Scientist: The target is a transposase DDE domain-containing protein from Photobacterium.

Target sequence: MKQAASCYQAFFSAEDRFLNPHIVPGFEPDVIVDFIQSGLTLAGCYQSGTQMPNPLLQELFLRRVFFNLLQAINHRGHSRIFRRVCWDYLHCPLLALKKFYGNSEDGRRRFQRLQREIRQVQHSSGF

Starting antibody Fv: VH: QVQLQHSGGGLEQPGGSLRISCAASGFTVGKYKMSWVRQAPGKGLQWVSTIEAGVDVTHYADSVRGRFTVSRDTSKNMVYLQMNSLRVEDTALYYCVKPGFGFSFWGQGTLVTVSS VL: DIQMTQSPATLSVSPGETVTLSCRASQSVIKFLAWYRHKAGQAPMILVSGASSRASGAPARFSGSGYGTEFTLTITSLQSEDFAVYYCLQTLRFPYTFGQGTKVEVK

Computed backbone of the complex, before any changes:
């Protein structure tokens, strides 16, 4: 309980900074990496084998990280550098979701949907 | 440009206390994680503690948990490590580090010696 | 805890050679892996972050690769300042952990 509360505090603080349009130039990787790491850590609190396993919450936070990065990549209000770094690190939550969905038919189908989302954003953003 | 300037350090007896400090310039301390890393004589690098950005959430290596406290003063752009109940094995060169992808910027280090 | 194991422990080489250093994680660190050069009397210098991104200010002769549990640092055409100790670091999970170091020394 206490460890989950700390993970939530760190994640929401990092997410607020990630969503802030006033990121200091040159510190884009710091903000983006901190957001990804804190989100993966929070999702890990709900992983099987922990004290509070919850696959729905694990998936929720993994997907929240993934789609926040996708939205930032496709958001014209962000600098080209910020969007490029988000693109370069998109594989971090993507591969965590691949592991989460596993090799079942349903899991493969859910992962294929993520891959389609990436292709759509790549086409529309020019990455 | 990012600079990290150490202060504090010195000689203490086992069981004593010491606070070491890190003054940052070129960025705002509260917006980024800050870490302490140490190197004991003849040993490799060891992570000691981290304070999270934006919140007062802290993490410690097992060897220092309950004895060391990492903190910051955003008005002075400072990071501190309060070291209590010092042991001889805490003797090391202590580095303040600003992580980016890993520990991107390092101060020059400050020496802490714990000896009877 | 994630254990980081570096190999070899010591490497004796001549200037101008190309070397590859290895770092293995006990569990996946994805790409949260950095490489450092540590010369005596100086603070460690970051060379590579994110497993493969050369750090600003790091010489072009350094390159990193790897993903998950297996990582390498390649140094082409060793210079005199490259005779030092090299560390890998994972920052995926607390406690953050360094490898034990690889010493690169002149033959």
């Amino acid at each position: 309980m206490k460890q989950a509360a700390s993970c939530y505090q760190a994640f929401f603080s990092a997410e607020d900074r990630f969503l802030n349009p006033h990121i200091v130039p040159g510190f884009e990787p710091d903000v983006i990496v901190d957001f990804i790491q804190s989100g993966l850590t929070l999702a890990g609190c709900y992983q099987s084998g922990t004290q509070m396993p919850n696959p729905l919450l694990q998936e929720l936070f993994l997907r929240r990280v993934f789609f926040n990065l996708l939205q930032a990549i496709n958001h014209r209000g962000h600098s080209r550098i910020f969007r490029r770094v988000c693109w370069d690190y998109l594989h971090c939550p993507l591969l965590a979701l691949k592991k989460f969905y596993g090799n079942s038919e349903d899991g493969r189908r859910r992962f294929q949907r993520l891959q389609r989302e990436i292709r759509q954003v790549q086409h529309s953003s020019g990455f | 440009q990012v600079q990290l300037q150490h202060s504090g350090g010195g000689l203490e007896q086992p069981g004593g206390s010491l606070r070491i400090s890190c003054a940052a310039s070129g960025f705002t301390v509260g917006k980024y994680k800050m870490s302490w890393v140490r190197q004991a004589p003849g040993k490799g690098l060891q992570w000691v503690s981290t304070i999270e950005a934006g919140v007062d959430v802290t993490h410690y290596a097992d060897s220092v948990r309950g004895r060391f406290t990492v903190s910051r003063d955003t008005s002075k752009n400072m990071v501190y490590l309060q070291m209590n109940s010092l042991r001889v094995e805490d003797t090391a060169l202590y580095y303040c580090v600003k992580p980016g992808f890993g520990f991107s910027f390092w101060g020059q280090g400050t020496l802490v010696t714990v000896s009877s | 805890d994630i254990q980081m194991t570096q190999s070899p422990a010591t490497l004796s080489v001549s200037p101008g050679e190309t070397v590859t250093l290895s770092c293995r994680a006990s569990q996946s660190v994805i790409k949260f892996l950095a490489w450092y050069r540590h010369k005596a009397g100086q603070a460690p210098m970051i060379l590579v972050s994110g497993a493969s991104s050369r750090a600003s200010g790091a010489p072009a002769r350094f390159s990193g690769s790897g993903y998950g549990t297996e990582f390498t640092l390649t140094i082409t055409s060793l210079q005199s300042e490259d005779f030092a100790v090299y560390y890998c670091l994972q920052t995926l999970r607390f406690p953050y952990t360094f490898g034990q170091g690889t010493k690169v020394e002149v033959k």

Colleague: All structures and binding effects here are predictions from modelled interfaces, not measurements.

Scientist: Numbering each chain sequentially, round one is VL I30L/Y96F. I30 rests on target C92, and Y96 hydrogen-bonds to target Q37. What happens?

Colleague: Computed binding goes up sharply, making this the template. L30 stays on C92, while F96, lacking the hydroxyl, only grazes Q37. That hydrogen bond seems dispensable, but the contacts don't explain the gain.

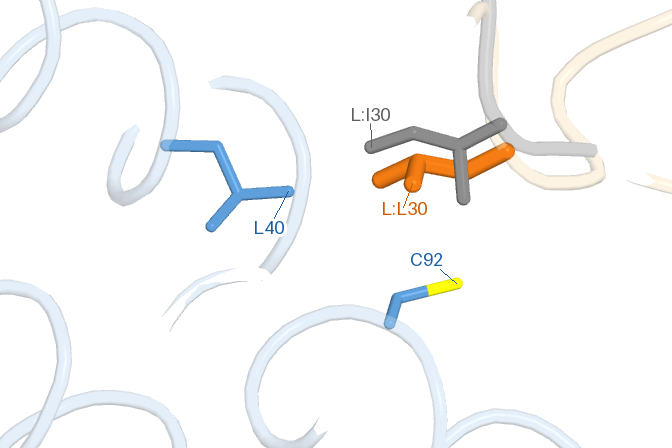
VL I30L beside target L40 and C92, with the old side chain gray, the new one orange and target residues blue. The close-ups each come from a single predicted structure, whose polar contacts are dashed; the text goes by what most predictions agree on, which may be fewer bonds.

Scientist: Next is VH F27I/F101Y. VH F27, in CDR-H1, touches the target's own F27, and F101, in CDR-H3, lies against target P29, V33 and Y89.

Colleague: Predicted binding is improved, and both edits join the template. Y101 covers P29, D30 and V33. I27 hardly reaches target F27, but VH F103 and F105 now meet it. That aromatic repacking may help, though neither edit can be credited alone.

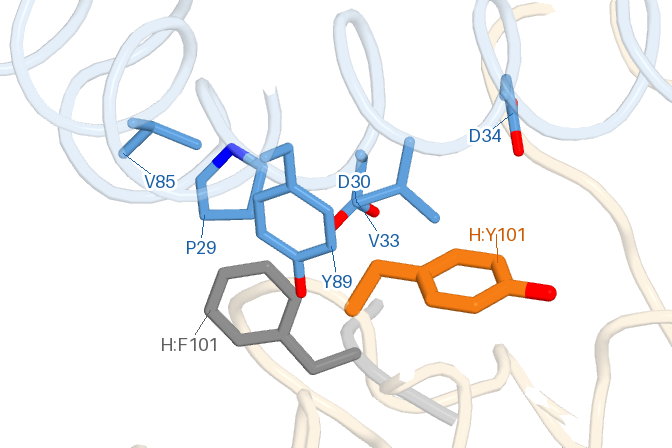
VH F101Y among target P29, D30, V33 and Y89.

Scientist: What about VH Y101L with VL R93Q? Y101 has those three contacts, and R93 has no stable partner.

Colleague: The pair is predicted to weaken binding. L101 touches target P29, V33 and Y89 but loses D30, and Q93 merely brushes Q37. A flat ring may fit this patch better than branched leucine.

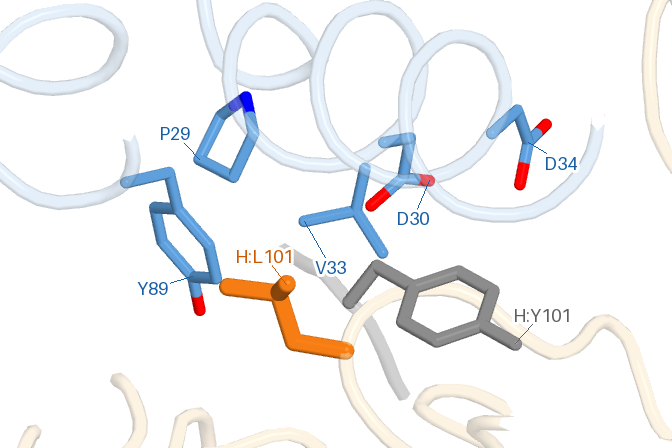
VH Y101L near target P29, D30, V33 and Y89.

Scientist: And VH E52G/Y101A? Besides Y101's patch, this involves E52, in CDR-H2, which leans on target A10.

Colleague: Computed binding goes down steeply. G52 has no lasting contact, and A101 only skims the patch. Shrinking both side chains probably leaves gaps in the interface.

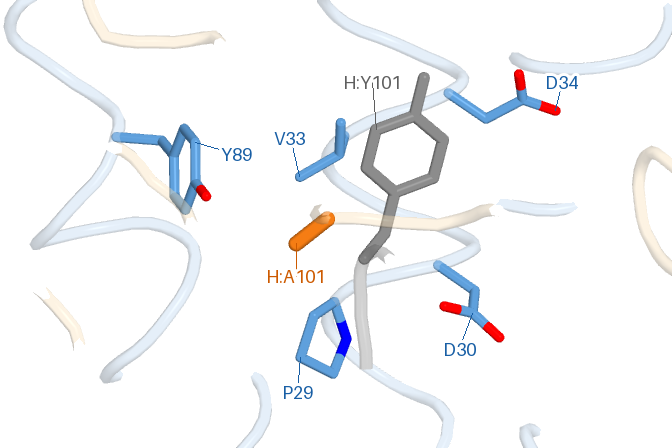
VH Y101A by target P29, D30, V33 and Y89.

Scientist: Now VH V57T/F103R. V57 sits against target S6 and Q9, and F103 against the target loop at G26 and F27.

Colleague: Predicted binding is essentially unchanged, so the template stays. T57 hydrogen-bonds to Q9, while R103 bonds to the G26 backbone and still lies against F27. The new polar contacts may simply offset lost hydrophobic packing.

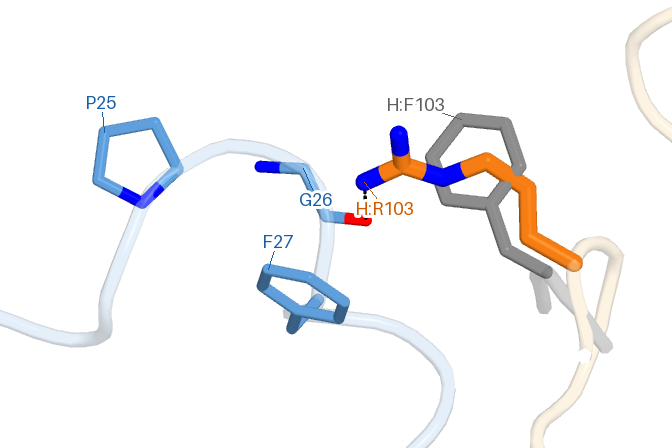
VH F103R at target P25, G26 and F27.

Scientist: How does VL F32L/G50Y fare? F32, in CDR-L1, lies on target V33, I36 and Q37, while G50, in CDR-L2, just grazes target Y89.

Colleague: It is much less likely to bind, by the model. L32 leaves that helix for C92. Y50 presses against D88 and Y89 and hydrogen-bonds to their backbones, while VL K31 loses its hold on D88, Y89 and C92. The bulky tyrosine may displace the lysine, and the missing ring at 32 may add to the cost.

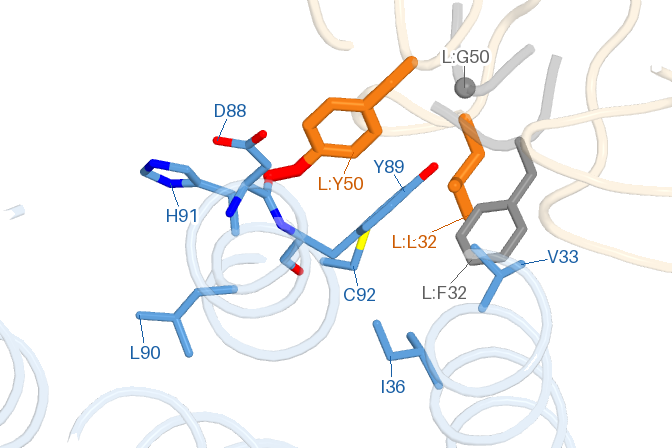
VL F32L/G50Y with target V33, I36, D88, Y89 and C92.

Scientist: Then VH Y101F with VL F32K, where both old rings touch target V33 and its helical neighbors?

Colleague: Predicted binding is greatly reduced. No reliable bound arrangement emerges, so there are no contacts to read. Burying a lysine charge against V33 and I36 would plausibly cost more than removing a hydroxyl.

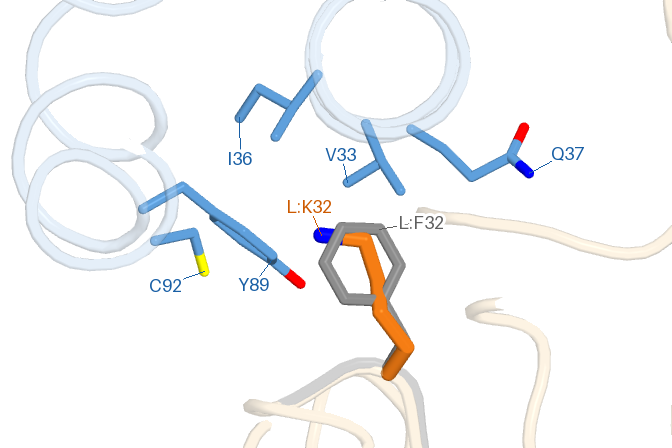
VL F32K, laid onto the template's pose, near target V33, I36 and Q37.

Scientist: Take VH Y32F with VL L30P. Y32, in CDR-H1, contacts target F27 and D30, and L30 contacts target C92.

Colleague: This is predicted to diminish binding. VH F32 meets V24 and F27, and P30 keeps C92. However, VL K31 loses its hydrogen bond to the D88 backbone, and VH F105 leaves target F27. Proline restricts the backbone and may misplace the adjacent lysine.

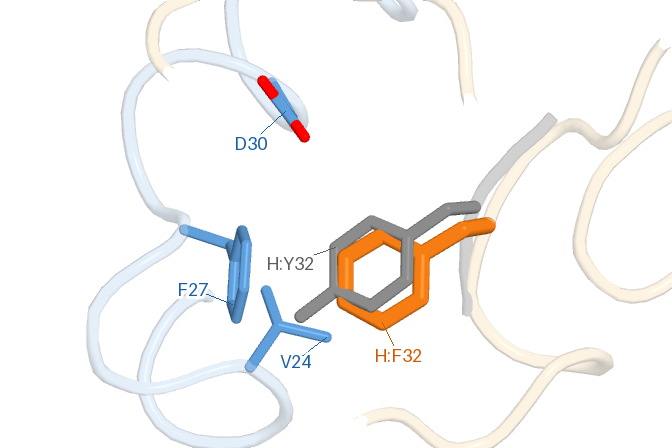
VH Y32F beside target V24, F27 and D30.

Scientist: What of VH Y101F/G102E? Y101 is on its usual patch, and G102 makes a backbone hydrogen bond to target D30.

Colleague: Computed binding holds about level, and the template stands. F101 keeps P29 and V33, while E102 loses the bond and only brushes G26 and P29. Neither the hydroxyl nor the glycine appears essential.

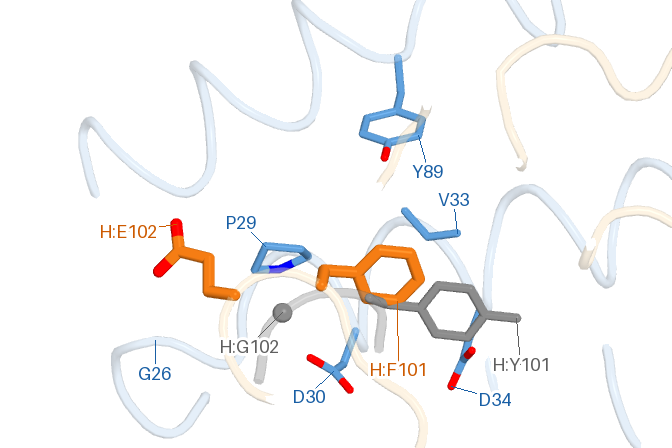
VH Y101F/G102E near target G26, P29, D30 and V33.

Scientist: Suppose VH Y101F comes with VL K31G instead. K31 bonds to the target's D88 backbone and lies along Y89 and C92.

Colleague: Computed binding goes down a long way. F101 covers P29, V33 and Y89 and bonds to D30 through its backbone, but G31 makes no sustained contact. Since Y101F was tolerated in the previous round, losing lysine's long chain and charged tip is the likelier cause.

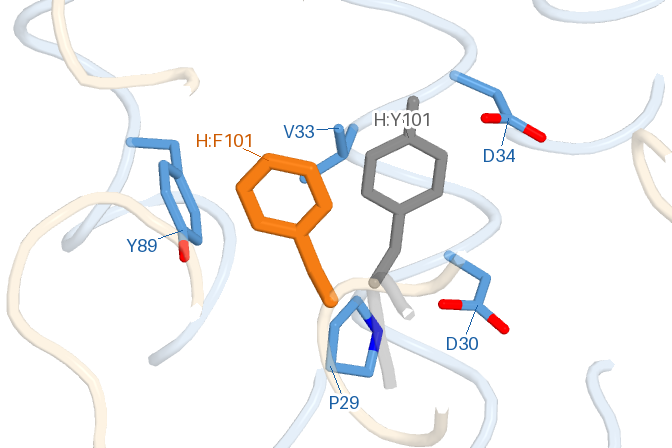
VH Y101F against target P29, D30, V33 and Y89.

Scientist: And VL K31H/F94V? K31 has those same partners, and F94, in CDR-L3, scarcely reaches target Q37.

Colleague: By the model, this is far less likely to bind, and no dependable pose is found. Shorter, mostly uncharged histidine may fail to replace lysine at D88, though F94V could contribute.

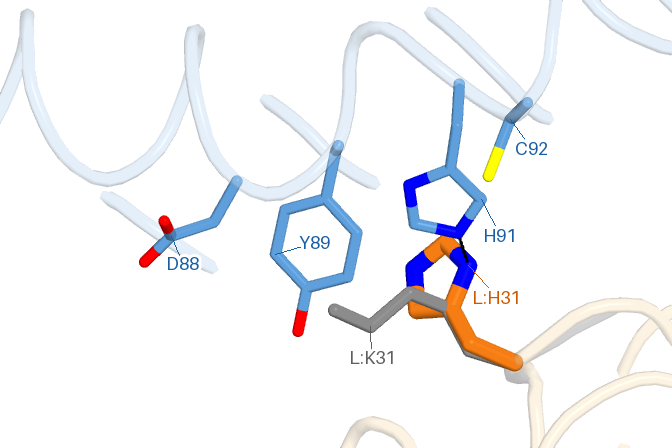
VL K31H by target D88, Y89, H91 and C92.

Scientist: Next comes VH Y32F/G102K. Y32 touches target F27 and D30, and G102's backbone bonds to D30.

Colleague: These edits are predicted to strengthen binding and enter the template. VH F32 keeps F27, and K102 only grazes P29. VH Y101 now supplies the backbone bond to D30, and both it and VL F32 reach Y89. Lysine may suit the acidic surroundings, but it shows no salt bridge, so the cause is uncertain. The result also points toward L30P as the trouble in round eight.

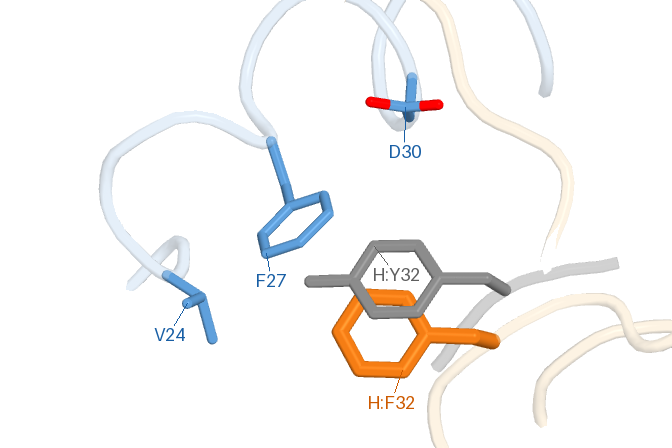
VH Y32F near target V24, F27 and D30.

Scientist: From there, VH F32L/Y101F? F32 rests on target F27, while Y101 covers P29, V33 and Y89 and bonds to D30.

Colleague: Predicted binding is about the same, so neither edit is kept. Both new residues retain those contacts. VH I27 gains target F27, while VH K33 loses D34 and Q37. Hydrophobic bulk seems sufficient at VH 32, and the bond from 101 uses the backbone, so it needs no hydroxyl.

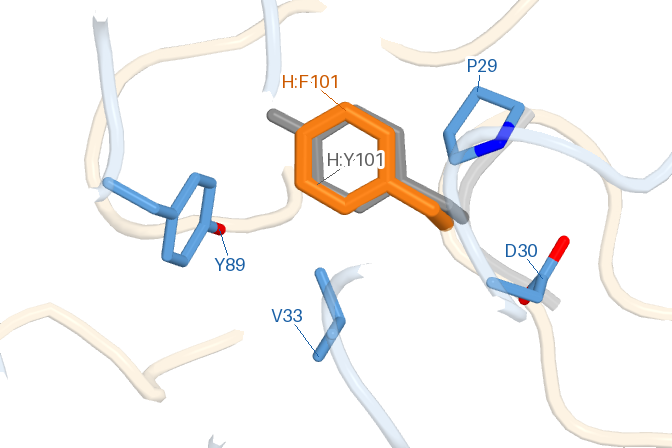
VH Y101F with target P29, D30, V33 and Y89.

Scientist: What about VH V57Y/F105I? V57 touches target S6 and Q9, and F105 touches target F27.

Colleague: The pair is predicted to diminish binding substantially. Y57 trades Q9 for A10 while keeping S6, and I105 loses steady contact. Tyrosine may be too large where valine and threonine fit, or the lost ring against F27 may be responsible.

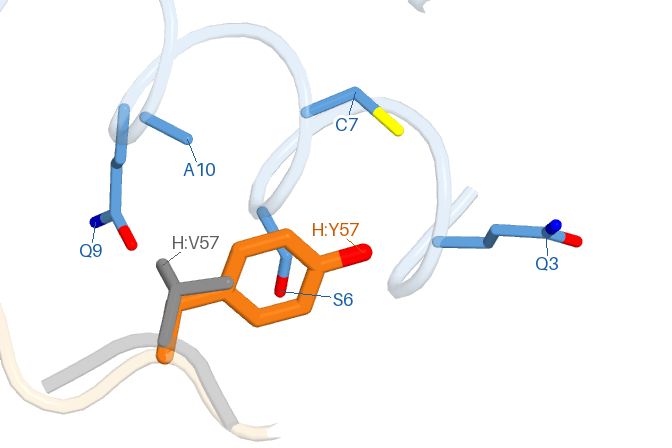
VH V57Y alongside target S6, Q9 and A10.

Scientist: Which design is best overall?

Colleague: The round twelve template, carrying VH F27I/Y32F/F101Y/G102K and VL I30L/Y96F. Its predicted binding is greatly improved over the start, with a confidently modelled interface.

Its sequence is: VH: QVQLQHSGGGLEQPGGSLRISCAASGITVGKFKMSWVRQAPGKGLQWVSTIEAGVDVTHYADSVRGRFTVSRDTSKNMVYLQMNSLRVEDTALYYCVKPGYKFSFWGQGTLVTVSS VL: DIQMTQSPATLSVSPGETVTLSCRASQSVLKFLAWYRHKAGQAPMILVSGASSRASGAPARFSGSGYGTEFTLTITSLQSEDFAVYYCLQTLRFPFTFGQGTKVEVK

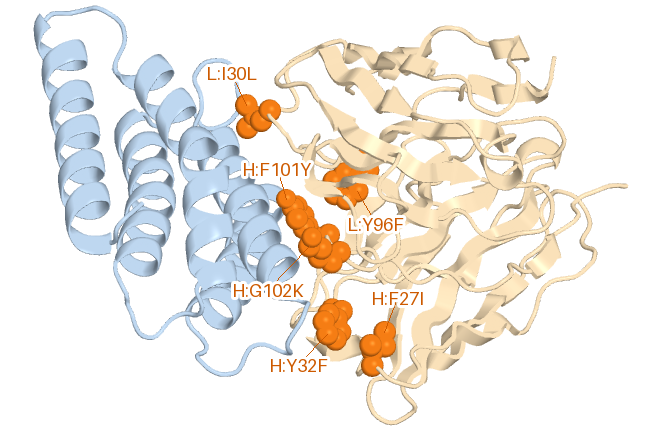
The whole final complex, with the target pale blue, the binder pale orange and side chains that differ from the start as orange spheres.

Scientist: So what does this target want from a binder?

Colleague: The predictions favor aromatic rings around target V33 and Y89: tyrosine or phenylalanine at VH 101, and phenylalanine at VL 32. They favor lysine at VL 31 reaching target D88, with leucine beside it on C92. Target F27 suits hydrophobic partners at VH 32 and 105, and the helix bearing S6 and Q9 suits compact valine or threonine at VH 57. The best model also has VH K33 forming a salt bridge with target D34, and backbone bonds from VH A53 to target S13 and R17 and from VL L92 to target Q37.

Because edits came in pairs, the cautions are inferences: avoid replacing VL K31, crowding it with bulk at VL 50 or proline at VL 30, shrinking or charging VL F32, and dropping the ring at VH 101. Extra hydrogen bonds did not make up for disturbed packing in these predictions.